# Designing a minibinder against a bacterial sugar fermentation stimulation protein homolog

Target, a bacterial sugar fermentation stimulation protein homolog: MLIQKNGLVPGIILKRYKRFLADVELPGGEIITAHCTNTGTMASSWEPGDAVLLEPSANPARKLAYTWLACKRAGTWVGVETGMPNRVVAEAARQDRLPGLPGLHSVLTEQKYGDERSRIDVLARDASDRCVYIEVKNTTLRVGDLACFPDAVSLRGAKHLRELRAMVRLGHRAAIVFFAHRGDVTGFDAAREIDADYAAELDRALAGGVEILPQAVALEARPGPGGLWTLAWDLPGVLPWRRRV

Starting binder: MSEEERRIRAQLDAIADGSAYALLQMYKNGKPNSELARRTERRLRIAHEAYEGGDYSGVEAIAREKGISIQDAVDQLMEATRETLEEVEAEQ

Computed backbone of the complex, before any changes:
């Protein structure tokens, strides 16, 4: 595995409200409020009554003691925390284990690029020392057996695709990773029915030399000592892009 | 990551945590739709988008509007969060 988190607390999600708050029932019946870092709609990611995993804060100064990491949907775990995809991809790049992008080195995160109003999620160099600009998209919407992006209209997402194309025009490499943060998908497609402009821009990015790398994500949750859980991430391979008609 | 970038990220994390807690207190106290709640939600969204997604556009808009640096804008968000926390905790 690439990343493992230990000491996770299981619970039952009761509701998500104000976008950033989730009430969770812990073993023994205590109800706590966890921080939800996801700013999206989280369609197909959770329902009331689902099992969840919470990360307790190691920092005693935190006001909210728990962060919601994952939700179990119909027998599979869905990652809901939006910082983990970037961390997993960066770690995979550092270990030369990022499917479709072998031989990366000098890995940096959150670097400014373009007109400097945007930050790239992962910046690395390939074996020829070309810069490789890597955008990572948490991808949790499931339509049939496909992971689909986006789950809502995103003008910012289309802008990022144009910025990646600009990096290719400047002689760099650019890639977009669709991080399929759930284990029950066999392919990827753009959610054209939700954001037709994004889907069109993705086609133009591909034609313009941007590397499109939907990633299968192995997300494994295991119970451990003391009723605490582990959650592990791995990237076993690239998912095929299966365009729906 | 530079030392300045690490400091800004720590501040954004603290802004998000404090804002989420303040919203929870306002929700519990029957004030979920007050003007203070809406401003607190905006700060929380700005902090989350920068911290989690690398989208600094909300912070940059503040900096541009007020003619100040990014660091100064984050400092102001931190101060506003502290003031909001003091207000909600004083009502307990």
């Amino acid at each position: 595995m690439l990343i493992q988190k230990n000491g996770l607390v299981p619970g039952i999600i009761l509701k998500r409200y104000k976008r950033f708050l989730a009430d969770v029932e812990l073993p023994g019946g205590e109800i706590i409020t966890a921080h939800c870092t996801n700013t999206g709609t989280m369609a197909s990611s959770w329902e009331p009554g689902d099992a969840v995993l919470l990360e307790p804060s190691a920092n005693p100064a935190r006001k909210l003691a728990y962060t919601w990491l994952a939700c179990k949907r119909a027998g599979t775990w869905v990652g809901v925390e939006t910082g983990m995809p970037n961390r997993v991809v960066a770690e995979a790049a550092r270990q030369d284990r990022l499917p479709g992008l072998p031989g990366l080195h000098s890995v940096l995160t959150e670097q400014k690029y373009g007109d400097e109003r945007s930050r790239i999620d992962v910046l690395a160099r390939d074996a020829s020392d070309r810069c490789v600009y890597i955008e990572v998209k948490n991808t949790t919407l499931r339509v049939g057996d496909l992971a689909c992006f986006p789950d809502a209209v995103s003008l910012r997402g289309a802008k990022h695709l144009r910025e990646l194309r600009a990096m290719v025009r400047l002689g760099h490499r650019a890639a977009i990773v669709f991080f399929a943060h759930r284990g029950d998908v066999t392919g990827f497609d753009a959610a054209r029915e939700i954001d037709a402009d994004y889907a069109a821009e993705l086609d133009r990015a591909l034609a313009g030399g941007v590397e499109i790398l939907p990633q299968a994500v192995a997300l494994e949750a295991r119970p451990g000592p003391g009723g605490l859980w582990t959650l592990a991430w791995d990237l076993p391979g690239v998912l095929p892009w299966r365009r729906r008609v | 990551m530079s030392e300045e970038e690490r400091r800004i990220r720590a501040q954004l994390d603290a802004i998000a945590d404090g804002s989420a807690y303040a919203l929870l207190q306002m929700y519990k106290n029957g004030k979920p739709n007050s003007e203070l709640a809406r401003r607190t939600e905006r700060r929380l969204r700005i902090a989350h988008e920068a911290y989690e997604g690398g989208d600094y556009s909300g912070v940059e808009a503040i900096a541009r509007e007020k003619g100040i640096s990014i660091q100064d804008a984050v400092d102001q968000l931190m101060e506003a969060t502290r003031e909001t926390l003091e207000e909600v905790e004083a009502e307990q």

All structures and binding changes described here were predicted by computation, not observed in experiments.

## Helix 1

Trial 1 combined D17->E and Y27->F in the starting binder, the initial template. D17 had formed a salt bridge with target R62 and hydrogen bonds to the backbone of K63 and L64, while Y27 had hydrogen-bonded to target K15 and rested against Y17. The pair left a much weaker predicted binder, which could not be placed reliably on the target. Lengthening the acid or removing the hydroxyl may have disrupted those polar contacts.

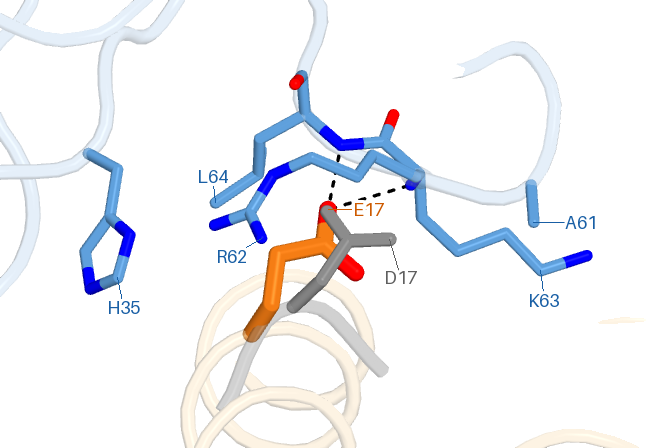
D17->E beside target R62, K63 and L64, with the old side chain gray, the new one orange and target residues blue. Only one of the repeated predictions is pictured each time, with dashes for its possible hydrogen bonds; a bond that most other predictions lack is treated as absent in the text.

Trial 2 made A20->T and L24->F. A20 had grazed target L21, H35 and L64, and L24 had lain against target T33. These substitutions were a large setback for predicted binding. No dependable pose emerged, perhaps because there was little room for larger side chains.

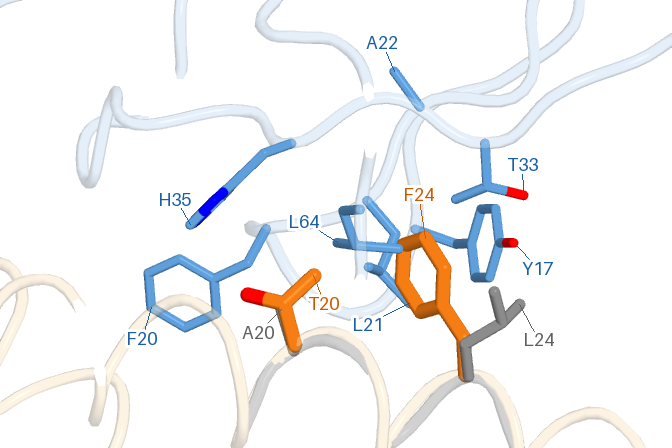
L24->F and A20->T near target L21, T33 and H35, with the variant laid onto the earlier pose.

## Helix 2 and the charged contacts

Trial 3 made E52->Y. The glutamate had hydrogen-bonded to the backbone of target G83, close to the like charge of E81. Predicted binding was greatly enhanced, and the mutant became the template. The tyrosine packed against target T37, E81 and G83. Binder H48 gained a hydrogen bond to the target T37 backbone, although binder E5 lost its salt bridge with target R119. Exchanging repulsion for aromatic packing probably explained the gain.

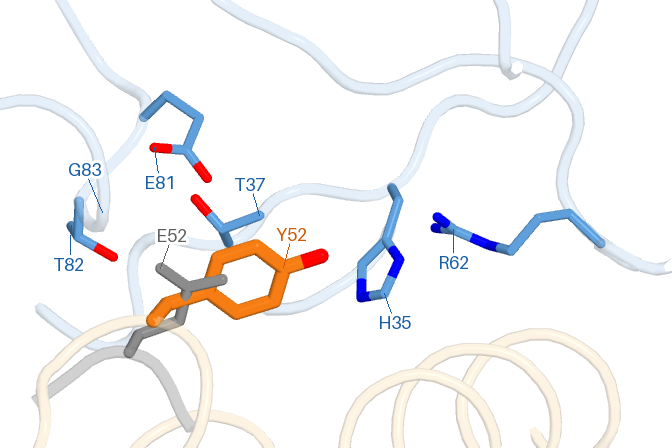
E52->Y among target T37, E81 and G83.

Trial 4 paired R45->M with R64->E. These arginines had sat near target R19 and R117, respectively. The pair gave a stronger predicted binder and was carried forward. M45 nestled against target R19, F20 and T39, and E64 formed a salt bridge with target R117. Either substitution could have helped by relieving repulsion between positive charges.

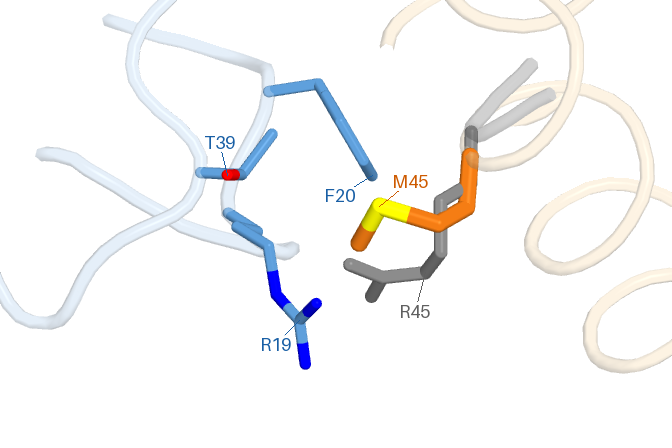
R45->M beside target R19, F20 and T39.

Trial 5 made E89->W in helix 4, replacing the salt-bridge partner of target K63. The change was roughly neutral for predicted binding, and the template stayed as it was. The tryptophan found no lasting contact, so the salt bridge had apparently contributed little.

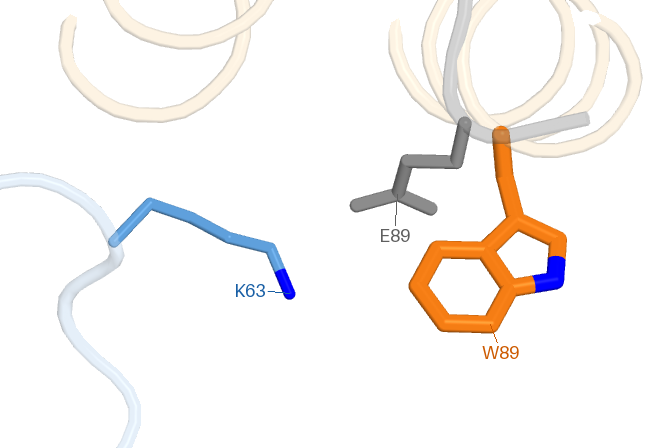
E89->W near target K63.

## Packing along helices 1 and 2

Trial 6 combined Y21->L, L24->Y and E41->R. Y21 had packed against target K63 and L64, L24 had touched target Y17, L21 and T33, and E41 had paired with target K18. Predicted binding was sharply diminished, and the mutant was dropped. Without a reliable pose, the cause was uncertain, but crowding at position 24 and repulsion from target K18 were both plausible.

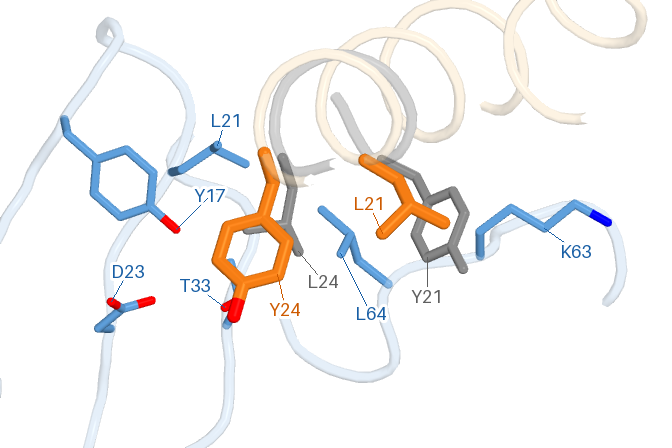
L24->Y and Y21->L near target Y17, L21, T33, K63 and L64.

Trial 7 made D17->Y, replacing the aspartate that engaged target R62, K63 and L64. This left a weaker predicted binder, which was not kept. The tyrosine retained hydrogen bonds to the target backbone but could not form the R62 salt bridge, and binder Y21 and L24 lost some packing. Together with trial 1, this suggested that the site suited a side chain both short and acidic.

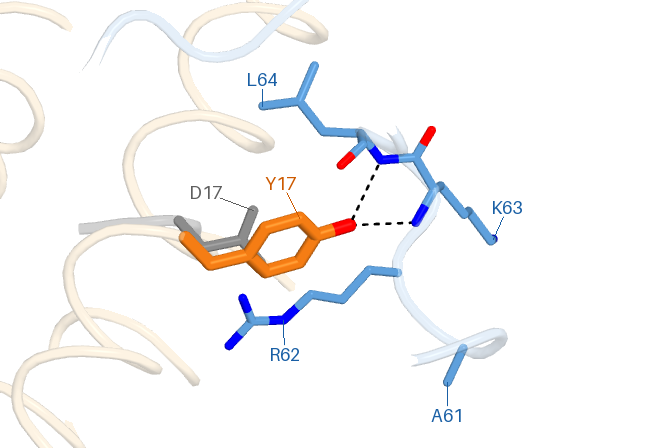
D17->Y beside target R62, K63 and L64.

Trial 8 introduced L44->I, E60->K and E89->Q. L44 had touched target F20, E60 had lain against target R117 and paired with R119, and E89 had paired with target K63. The set was an improvement for predicted binding and became the template. I44 stayed on target F20, while K60 hydrogen-bonded to the target R117 backbone despite the nearby charge of R119. Q89 made no persistent contact, but binder L85 now reached target K63. These contacts did not clearly explain the gain.

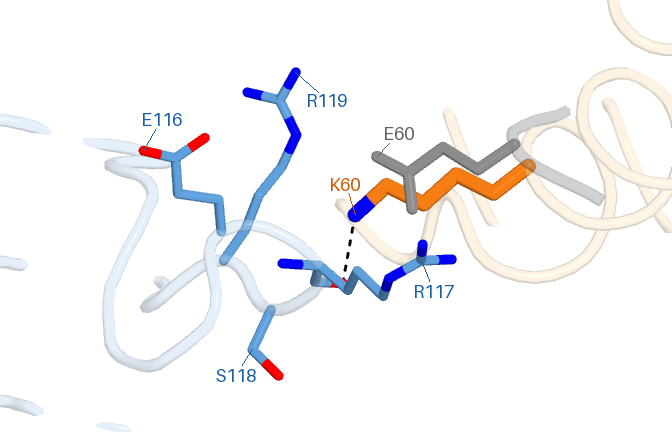
E60->K beside target R117 and R119.

Trial 9 made I44->L and Y52->Q. I44 had rested on target F20, and Y52 on target T37, E81 and G83. Predicted binding was greatly diminished, so the template was retained. L44 still touched target F20, but Q52 offered only a hydrogen bond to the target G83 backbone, and binder L23 and L24 lost packing. Since earlier templates had tolerated L44, losing the aromatic ring was the likelier cause.

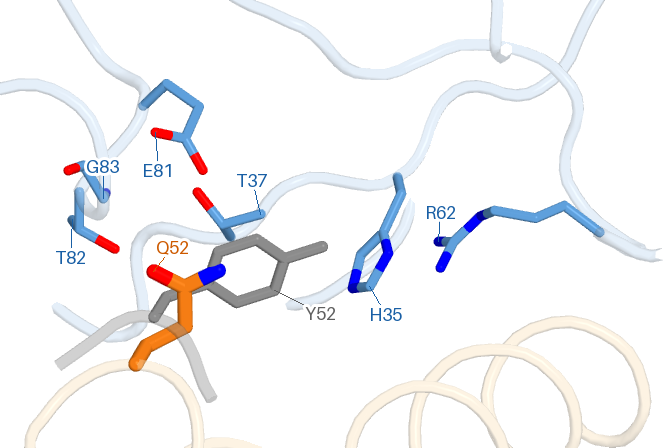
Y52->Q among target T37, E81 and G83.

## Around target K18, F20 and the arginine-rich edge

Trial 10 combined L23->I, P32->A and D55->I. L23 had leaned on target K18, the P32 backbone had hydrogen-bonded to that lysine, and D55 had paired with target R156. The result was a much weaker predicted binder, which was set aside. I23 and A32 maintained contact with target K18, although binder N33 lost its hydrogen bond there, and I55 merely packed against target R156. The missing salt bridge, a more flexible loop or a branched residue in helix 1 could each have contributed.

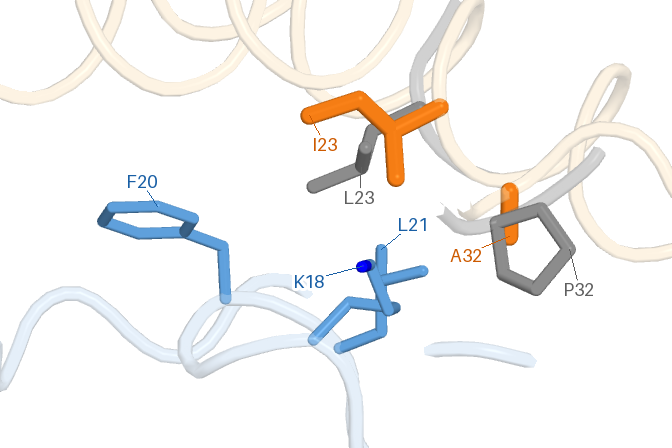
L23->I and P32->A near target K18 and F20.

Trial 11 made N33->D and G53->S. N33 had hydrogen-bonded to target K18, and G53 had only brushed target N86 and D121. The pair was about neutral for predicted binding and was not adopted. D33 formed a salt bridge with target K18, while S53 remained marginal. The new charge may have added little because binder E41 already paired with that lysine.

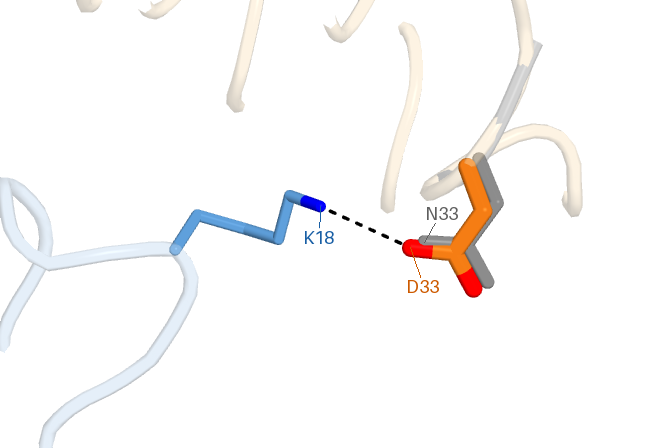
N33->D beside target K18.

Trial 12 introduced L23->A, I44->V and D55->P, whose original residues had contacted target K18, F20 and R156, respectively. Predicted binding was diminished, and the template stood. A23 and V44 touched target F20, and P55 lay against target R119 with no salt bridge to R156. Binder E5 regained its pairing with target R119, but binder H48 and Y52 lost contacts, suggesting that helix 2 sat less snugly.

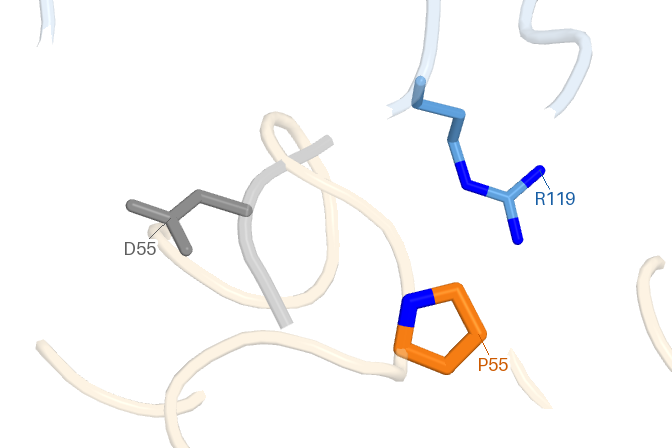
D55->P near target R119, with the old binder laid onto the new pose.

Trial 13 paired Y21->L with E64->Y. Y21 had covered target K63 and L64, and E64 had formed a salt bridge with target R117. The substitutions left a weaker predicted binder and were discarded. The leucine reached only target K63, and the new tyrosine made no consistent contact. Reduced packing, the lost charge pair or both probably accounted for the decline.

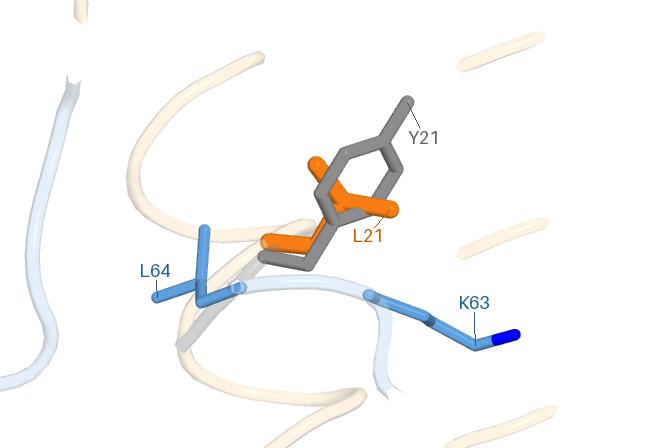
Y21->L beside target K63 and L64.

Trial 14 made L23->Y and E41->D. Both original residues had engaged target K18, through packing and a salt bridge, respectively. The pair was a large setback for predicted binding and was not retained. Y23 spread over target K18 and F20, while D41 paired with target R19 instead. Binder P32 and N33 lost their hydrogen bonds to target K18, suggesting that the bulky ring or the shorter acid had unsettled the lysine's surroundings.

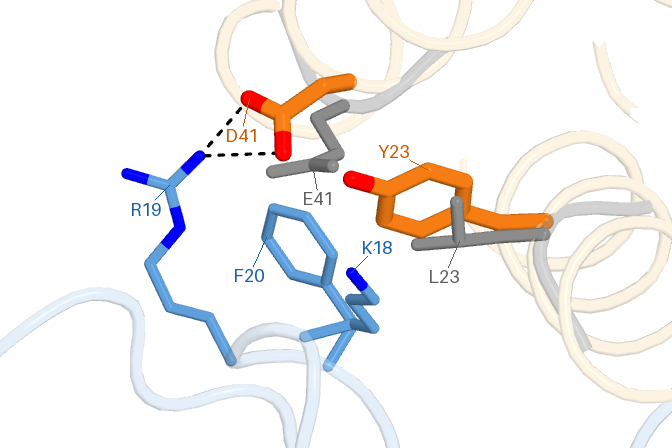
L23->Y and E41->D near target K18, R19 and F20.

Trial 15 combined I44->A with K60->E. I44 had packed against target F20, and K60 had contacted target R117 close to the like charge of R119. Predicted binding was enhanced, and the mutant became the template. A44 still touched target F20, the restored E60 barely reached either arginine, and binder Y52 gained packing on target H35, although binder L23, N33 and H48 lost some contacts. Relief of repulsion or a closer fit around the small alanine may have helped, but neither was tested alone.

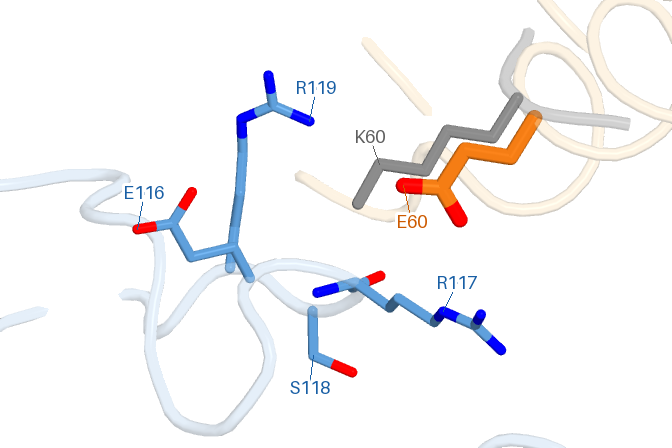
K60->E near target R117 and R119.

## What the target favored

The trial 15 design was the best overall, with a confidently modelled interface and much stronger predicted binding than the start. It carried L44->A, R45->M, E52->Y, R64->E and E89->Q.

Final binder: MSEEERRIRAQLDAIADGSAYALLQMYKNGKPNSELARRTERRAMIAHEAYYGGDYSGVEAIAEEKGISIQDAVDQLMEATRETLEEVQAEQ

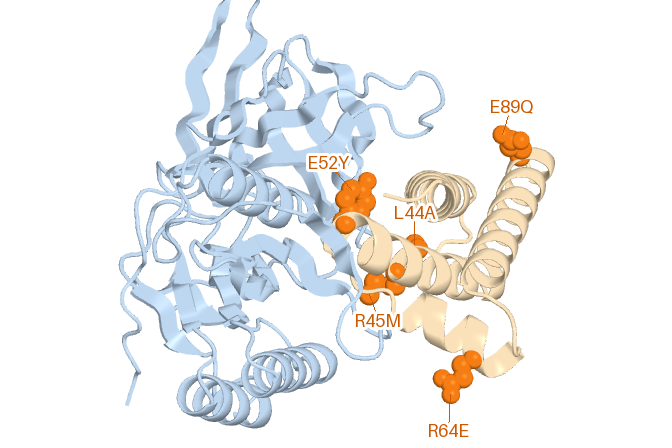
The final complex, with the target pale blue, the binder pale orange and side chains that differ from the start shown as orange spheres.

The clearest predicted preferences, each tested by a single substitution, were for tyrosine over glutamate at binder position 52, against target H35, T37, E81 and G83, and for aspartate over tyrosine at position 17, beside target R62 and the K63 and L64 backbone.

Combined substitutions gave less certain guidance. The predictions favored keeping the binder's Y21 on target K63 and L64, and its L24 on target Y17, L21 and T33. Around target F20 they favored nonpolar side chains, with L23, A44 and M45 joining the binder's H48, which was never varied. The better designs also kept binder Y27 by target K15, E41 by target K18 and D55 by target R156. Position 89 needed no charge.

The predictions argued against extra bulk at binder positions 20, 23 and 24, and against acid beside target E81. Positive charge near target K18, R19 and R117 also appeared best avoided, although the temporary gain with binder K60 showed that a nearby like charge could be tolerated.